# Reading a nanobody interface on a peptidase inhibitor

The surface this nanobody covers runs from the end of a helix, through a loop, and across neighboring strands and their turns. It belongs to a peptidase inhibitor I78 family protein from Sphingomonas, possibly just one domain of it. All structures here are modeled, so every effect on binding is a prediction rather than a measurement.

Target sequence: MAAAVLLSGCATGTSGSSSAEGAMCNANAAEKFVGRPLEGNQEAAQRAAAARVVRTYITGSALTMDFRQDRLNIETTPEGIITQVSCG

Starting nanobody: EVQLVESGGGLVQAGGSLRLSCAASGFALRSNLVTWYRQAPGKEREWVAAINPGGLINYADSVKGRFTISRDNSKNTVYLQMNSLKPEDTAVYYCNVFRRLSKDLAYDYWGQGTQVTVSS

Computed backbone of the complex, before any changes:
Amino acid sequence: MAAAVLLSGCATGTSGSSSAEGAMCNANAAEKFVGRPLEGNQEAAQRAAAARVVRTYITGSALTMDFRQDRLNIETTPEGIITQVSCG
Amino acid sequence: EVQLVESGGGLVQAGGSLRLSCAASGFALRSNLVTWYRQAPGKEREWVAAINPGGLINYADSVKGRFTISRDNSKNTVYLQMNSLKPEDTAVYYCNVFRRLSKDLAYDYWGQGTQVTVSS
């Protein structure tokens, strides 16, 4: 019983198809969004960078000093225009 | 003294063309994000086009194919060439420059605006 249930854990192996999204953030792929409004473009920039998470901030805001290889950081002006993208 | 001066607005018939200029003094434009906005009476200010420090250009969908942004670093000027103008393009057009001096310090400069009126 328990061993057969562990073999049905092959369902966990099927989730391997999602590994490409979480493998590594690529900020260069999102550079084309610099100059666009954040509104309406955040999700597309995240997809382009293959980032699992996004952090947005206005220029000069304090950021945590941690590094996350799966996070896209998006800097904006106070008006919400994307000025910089980076991973970490 | 830092200054941005827009020019080139005016009255034009539908289907016509205008070229707007945004000339900067007191600093070089070539390393800065330059954005054109417009605002029609009773409407929210609308992002129109931008050229980033690396030269990448973005347009709003409503103007793509009709407007062209360009930068002439020798004249320290950014242009917005507007072709196939429509009455809905009528607005005051503003030039904005985001000037980054360091990781934590940037200034946001605005021009005075130039009126564009497109008659049918």

Numbering is sequential along each chain, with no antibody scheme. Each candidate is built from, and compared with, the best design so far, called the incumbent. Substitutions are always in the binder.

## N58H

Q: What happens when histidine replaces N58 in CDR2?

A: N58H is predicted to be harmful. The asparagine hydrogen-bonds to target R36 and the backbone of K32 and V34, whereas the candidate has no reliable modeled placement. A ring probably cannot reproduce the small amide's bonding geometry. N58 stays.

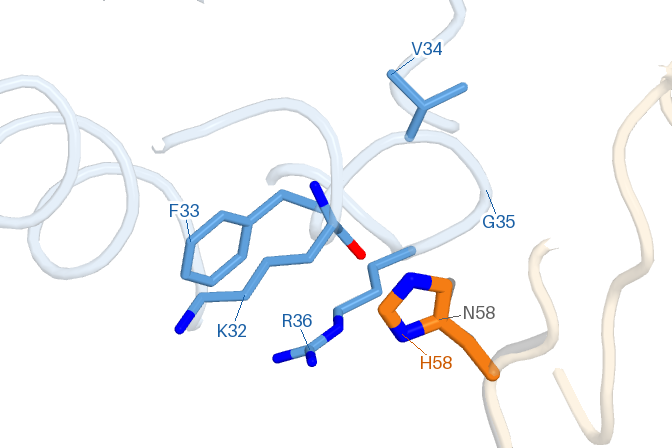
N58H overlaid on the earlier pose near target K32, V34 and R36, with the old side chain gray, the new one orange and target residues blue. Dashes in these pictures mark polar contacts in a single prediction; some don't hold up in repeat predictions, and the text doesn't count them.

## D108S

Q: How does the CDR3 substitution D108S fare?

A: It is predicted to be helpful. Aspartate only grazes target E79, while serine hydrogen-bonds to it. Trading a like charge for a hydroxyl plausibly suits this acidic neighbor. The candidate becomes the incumbent.

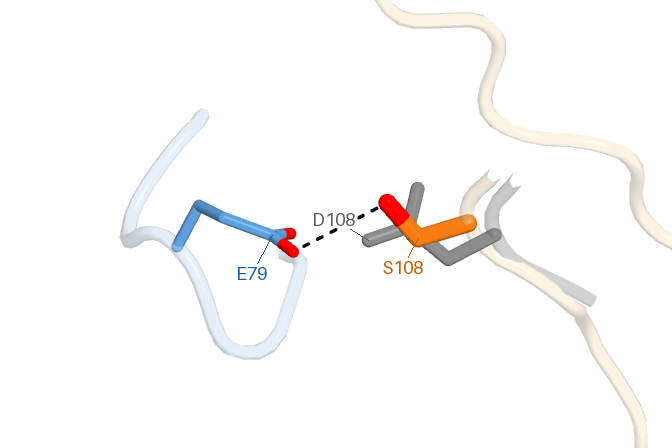
D108S beside target E79.

## L33V, N58R, F98Y and R100Y

Q: What comes of changing all three CDRs at once?

A: The prediction is that this set is very harmful, and it is dropped. With no dependable pose, we know only what is disturbed: L33's light contact around target G35, N58's hydrogen bonds, F98's packing against T59, T77 and T83, and R100's salt bridge to E75. Tyrosine cannot replace that charge, but no single substitution can be blamed.

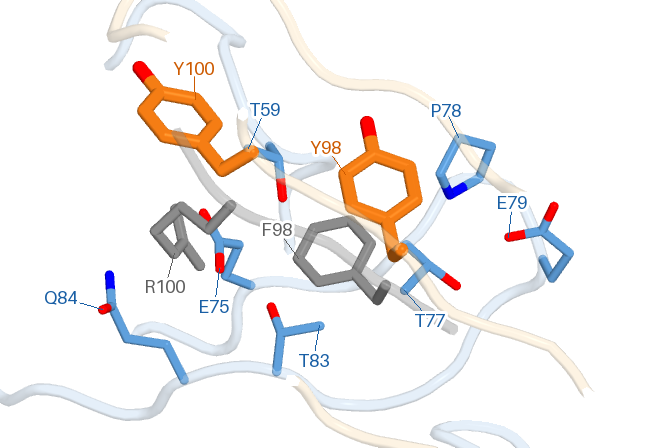
F98Y and R100Y overlaid on the earlier pose near target T59, E75, T77 and T83.

## D104L

Q: Does leucine at CDR3 position 104 make a difference?

A: D104L is predicted to be harmless, with no real gain. Leucine rests against target G60, which aspartate only brushes. Glycine offers little surface to bury, which may be why the closer contact earns nothing. The incumbent stands.

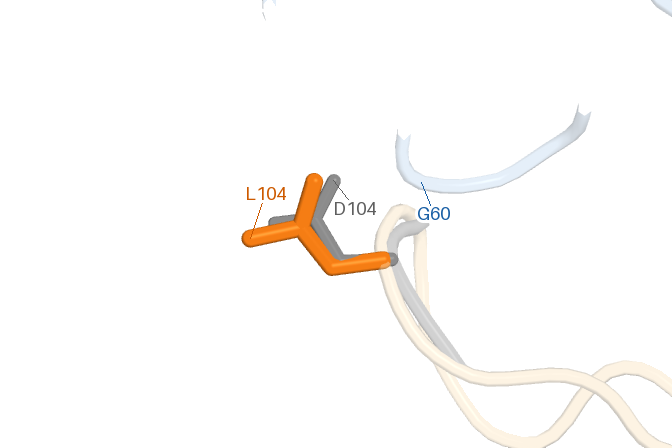
D104L beside target G60.

## L33H, N96W and R100F

Q: How do three aromatic side chains do in CDR1 and CDR3?

A: Together they are predicted to be harmful. The binder shifts, and two marginal positions engage: H33 hydrogen-bonds to target E31, and W96 lies against G35, I81 and T83. However, F100 gives up the E75 salt bridge, and binder N58 loses its bonds to V34 and R36. The new contacts apparently do not repay these losses, and none of the substitutions is kept.

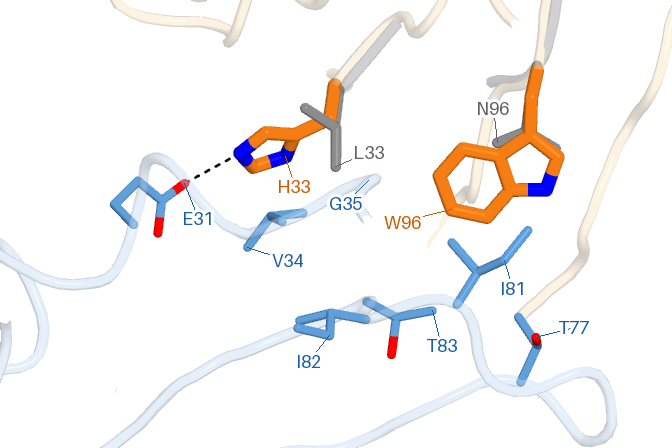
N96W and L33H near target E31, G35, I81 and T83, with the old binder overlaid on the new pose.

## A50H, R100K and S108R

Q: What follows from histidine in CDR2 with lysine and arginine in CDR3?

A: A very harmful result is predicted, and the incumbent remains. Before the change, A50 sits against target G35, R100 pairs with E75 and S108 bonds to E79. Afterward, no trustworthy pose emerges. Histidine may crowd G35, or lysine may lack arginine's reach, but the causes cannot be separated.

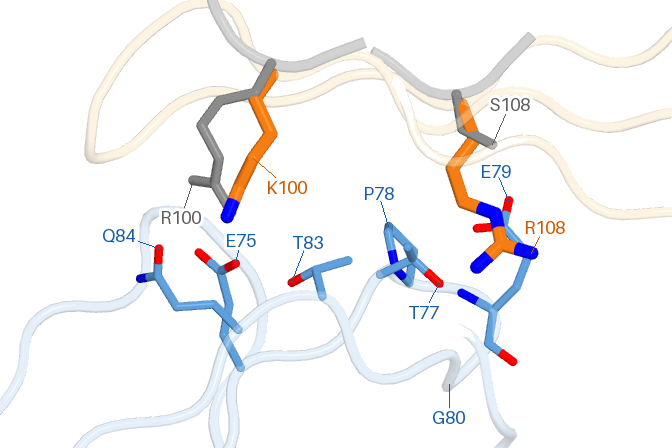
R100K and S108R overlaid on the earlier pose near target E75 and E79.

## N52S

Q: What does shortening N52 to serine do in CDR2?

A: This substitution is predicted to be helpful and is carried forward. Both side chains make only glancing contact with target V34, so the contacts do not explain the gain.

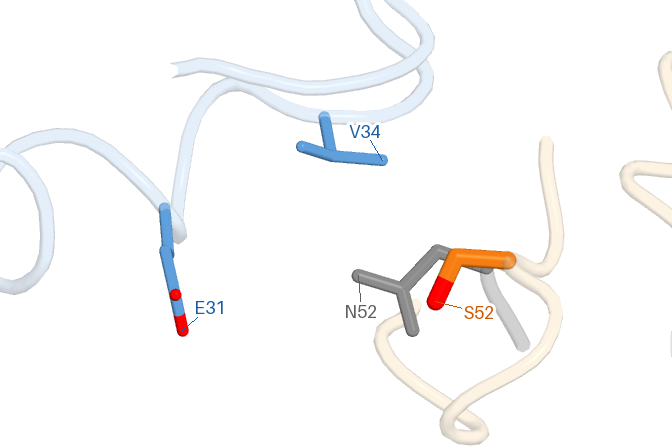
N52S near target E31 and V34.

## F98Y

Q: Does adding a hydroxyl to F98 in CDR3 matter?

A: F98Y is predicted to be harmless, leaving the design about level. Tyrosine keeps the ring against target T77 and T83, reaches P78 and hydrogen-bonds to T59. The new bond may only offset the cost of taking the hydroxyl out of water. The incumbent keeps F98.

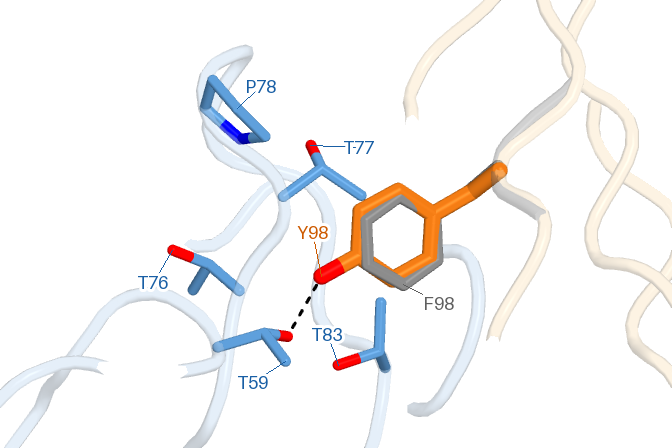
F98Y among target T59, T77, P78 and T83.

## D104N

Q: What if D104 in CDR3 becomes its uncharged counterpart?

A: The prediction is harmless, with no appreciable change. Asparagine skims target T59 and G60 just as aspartate does. Elsewhere, binder W47 loses its packing with R36, and N58 its bond to the K32 backbone. Charge at 104 seems unimportant, and the candidate is set aside.

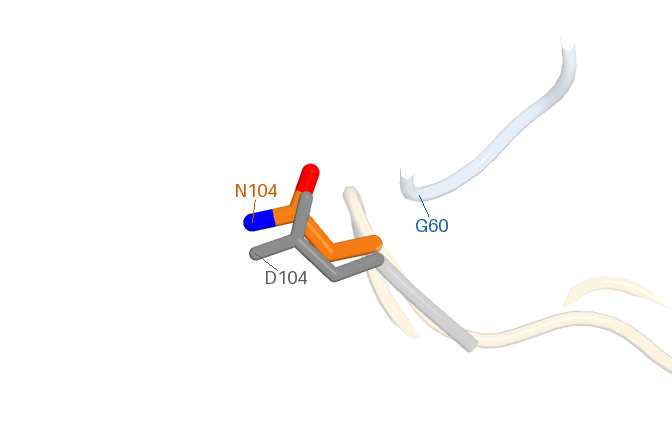
D104N beside target G60.

## R30S, G54S, F98Y and D104N

Q: How do F98Y and D104N fare alongside new serines in CDR1 and CDR2?

A: The combination is predicted to be helpful, and all four enter the incumbent. Y98 again bonds to target T59, and N104 now settles against G60. Positions 30 and 54 have no persistent target contact before or after. Since F98Y and D104N each made little difference alone, the serines or some joint effect may be responsible, but the contacts do not say which.

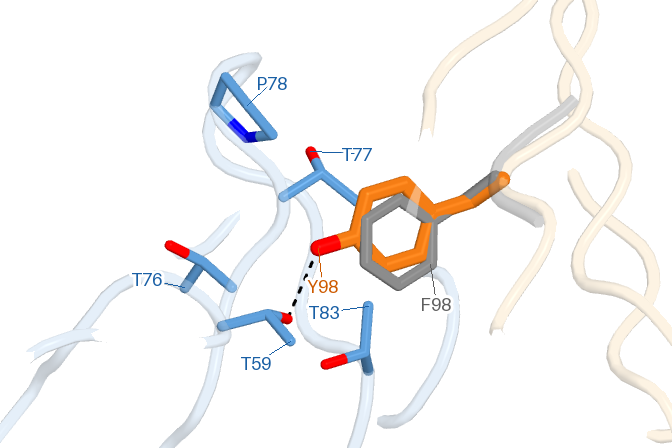
F98Y, from the combined candidate, among target T59, T77, P78 and T83.

## Y98V

Q: What is the effect of valine in place of Y98 in CDR3?

A: Y98V is predicted to be harmful. Valine retains target T83 but loses T77, P78 and the hydrogen bond to T59. The binder shifts, parting W47 from target I81 and A50 from G35. Because phenylalanine and tyrosine perform alike here, the broad ring probably matters more than the hydroxyl. Y98 is retained.

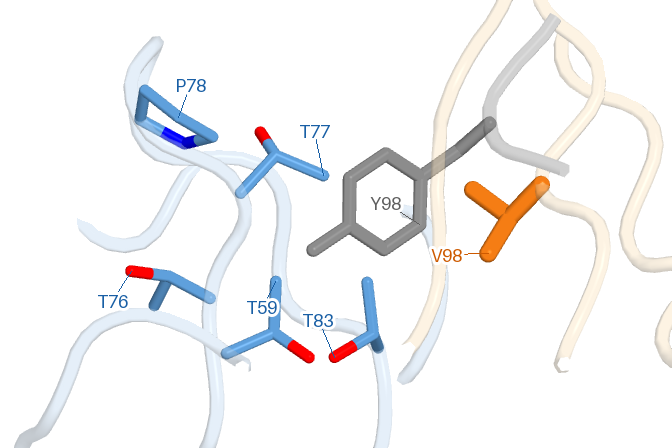
Y98V near target T59, T77, P78 and T83.

## L33V, N96F and R100F

Q: Where does a hydrophobic trio in CDR1 and CDR3 lead?

A: It is predicted to be very harmful and is discarded. V33 and F96 firm up faint contacts with target T83 and E79, respectively. F100 lies against T59 and G60 instead of pairing with E75. Binder Y98 also loses its bond to T59, and binder K64 nears the like-charged target R36. Lost polar pairing is a plausible cause, though no substitution is isolated.

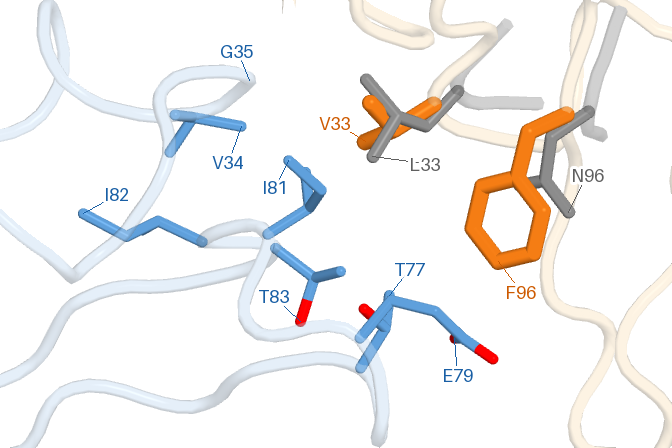
L33V and N96F near target G35, E79, I81 and T83.

## A50V, N96S, Y98N and A106R

Q: How does one CDR2 substitution combine with these three in CDR3?

A: The group is predicted to be very harmful, so the incumbent holds. The model cannot place the candidate with confidence. N96 and A106 had only fringe contacts, with target E79 and T59. Removing the Y98 ring or enlarging A50 against target G35 therefore seems a likelier cause, though neither is tested alone here.

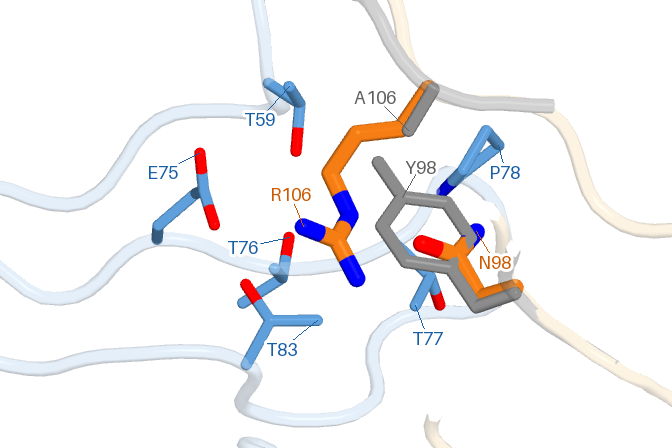
Y98N and A106R overlaid on the earlier pose near target T59, T77, P78 and T83.

## N58W

Q: What does tryptophan do at CDR2 position 58?

A: On its own, N58W is predicted to be very harmful. It spreads over target K32, G35 and R36 and keeps a bond to the V34 backbone, but the bonds to K32 and R36 vanish. Binder W47 also loses its bond to the G35 backbone. As with histidine, a ring seems a poor substitute for the compact amide, and N58 stays.

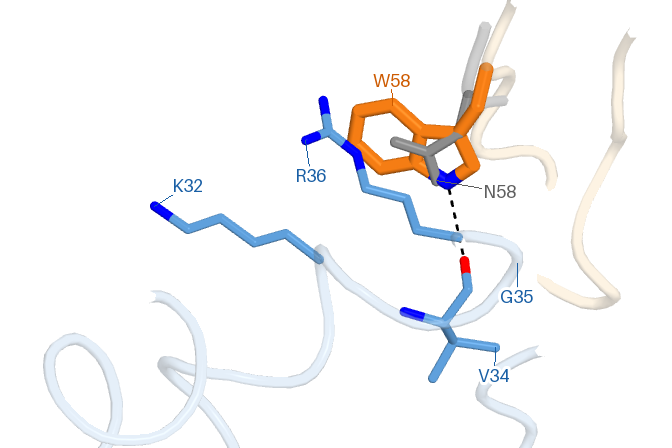
N58W against target K32, V34, G35 and R36.

## L56V, K103P and Y107V

Q: What results from valine in CDR2 plus proline and valine in CDR3?

A: These substitutions are predicted to be helpful, giving a new incumbent. V56 keeps target K32 but lets go of V34. P103 brushes T59 and E75 as lysine did, and position 107 still has no lasting contact. Binder S108 even loses its bond to E79. Proline might steady the loop, but the contacts do not account for the gain.

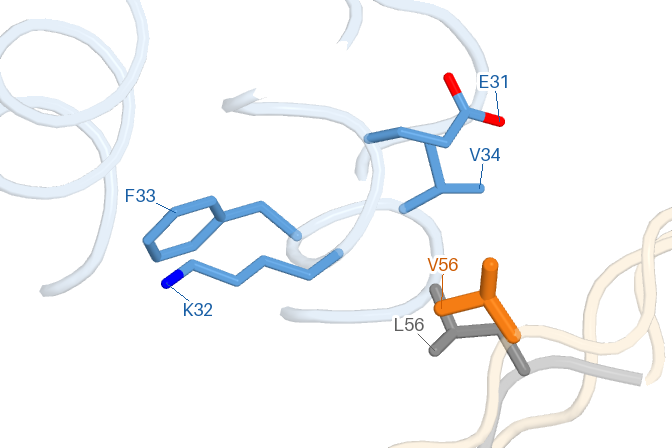
L56V near target K32 and V34.

## S52R, V56I and R100E

Q: How do two CDR2 substitutions fare with a charge reversal in CDR3?

A: They are predicted to be very harmful and are not adopted. No credible pose is found. S52 had grazed target V34, and V56 had leaned on K32. Glutamate at 100 would put a negative charge where arginine paired with target E75, making repulsion a reasonable but unproven explanation.

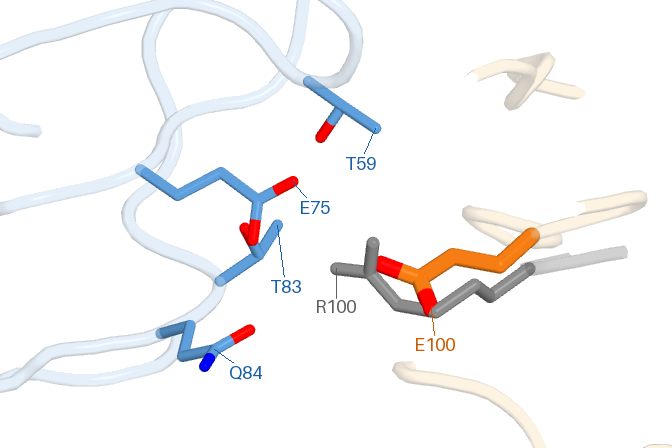
R100E overlaid on the earlier pose near target E75.

## The resulting design

The best design carries R30S, N52S, G54S, L56V, F98Y, K103P, D104N, Y107V and D108S. It is predicted to be far better than the start, and its interface is modeled with confidence.

Final nanobody: EVQLVESGGGLVQAGGSLRLSCAASGFALSSNLVTWYRQAPGKEREWVAAISPSGVINYADSVKGRFTISRDNSKNTVYLQMNSLKPEDTAVYYCNVYRRLSPNLAVSYWGQGTQVTVSS

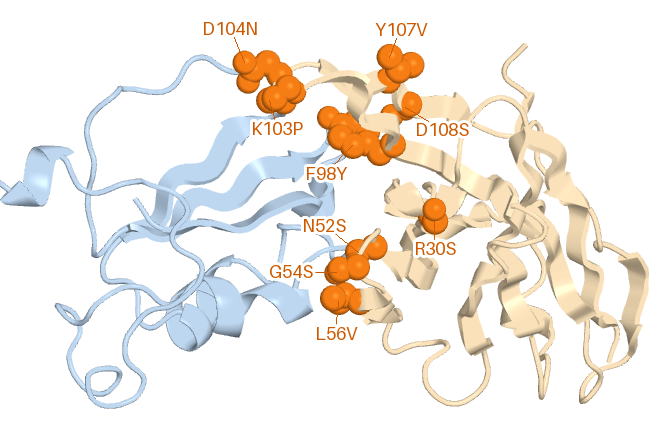
The final complex, with the target pale blue, the binder pale orange and side chains that differ from the start as orange spheres.

## What this target wants

Along the target's K32 to P37 stretch, the predictions favor asparagine at binder position 58, bonding to the backbone and R36. Beside it, framework W47 bonds to G35 and covers R36, P37 and I81, while small A50 fits against G35 and V56 meets K32. W47 is never varied, nor is W110 against target E79, so their value is inferred from contacts alone.

Across the strands, the predictions favor phenylalanine or tyrosine at 98, over target T77 and T83, and arginine at 100, paired with E75. Every candidate replacing R100 does worse, although each carries other substitutions too. At the margins, serine is favored at 52 and over aspartate at 108, while 104 tolerates acidic, neutral polar or hydrophobic side chains.

The predictions argue against rings at 58, a small side chain at 98, and trading established hydrogen bonds or the salt bridge for extra bulk.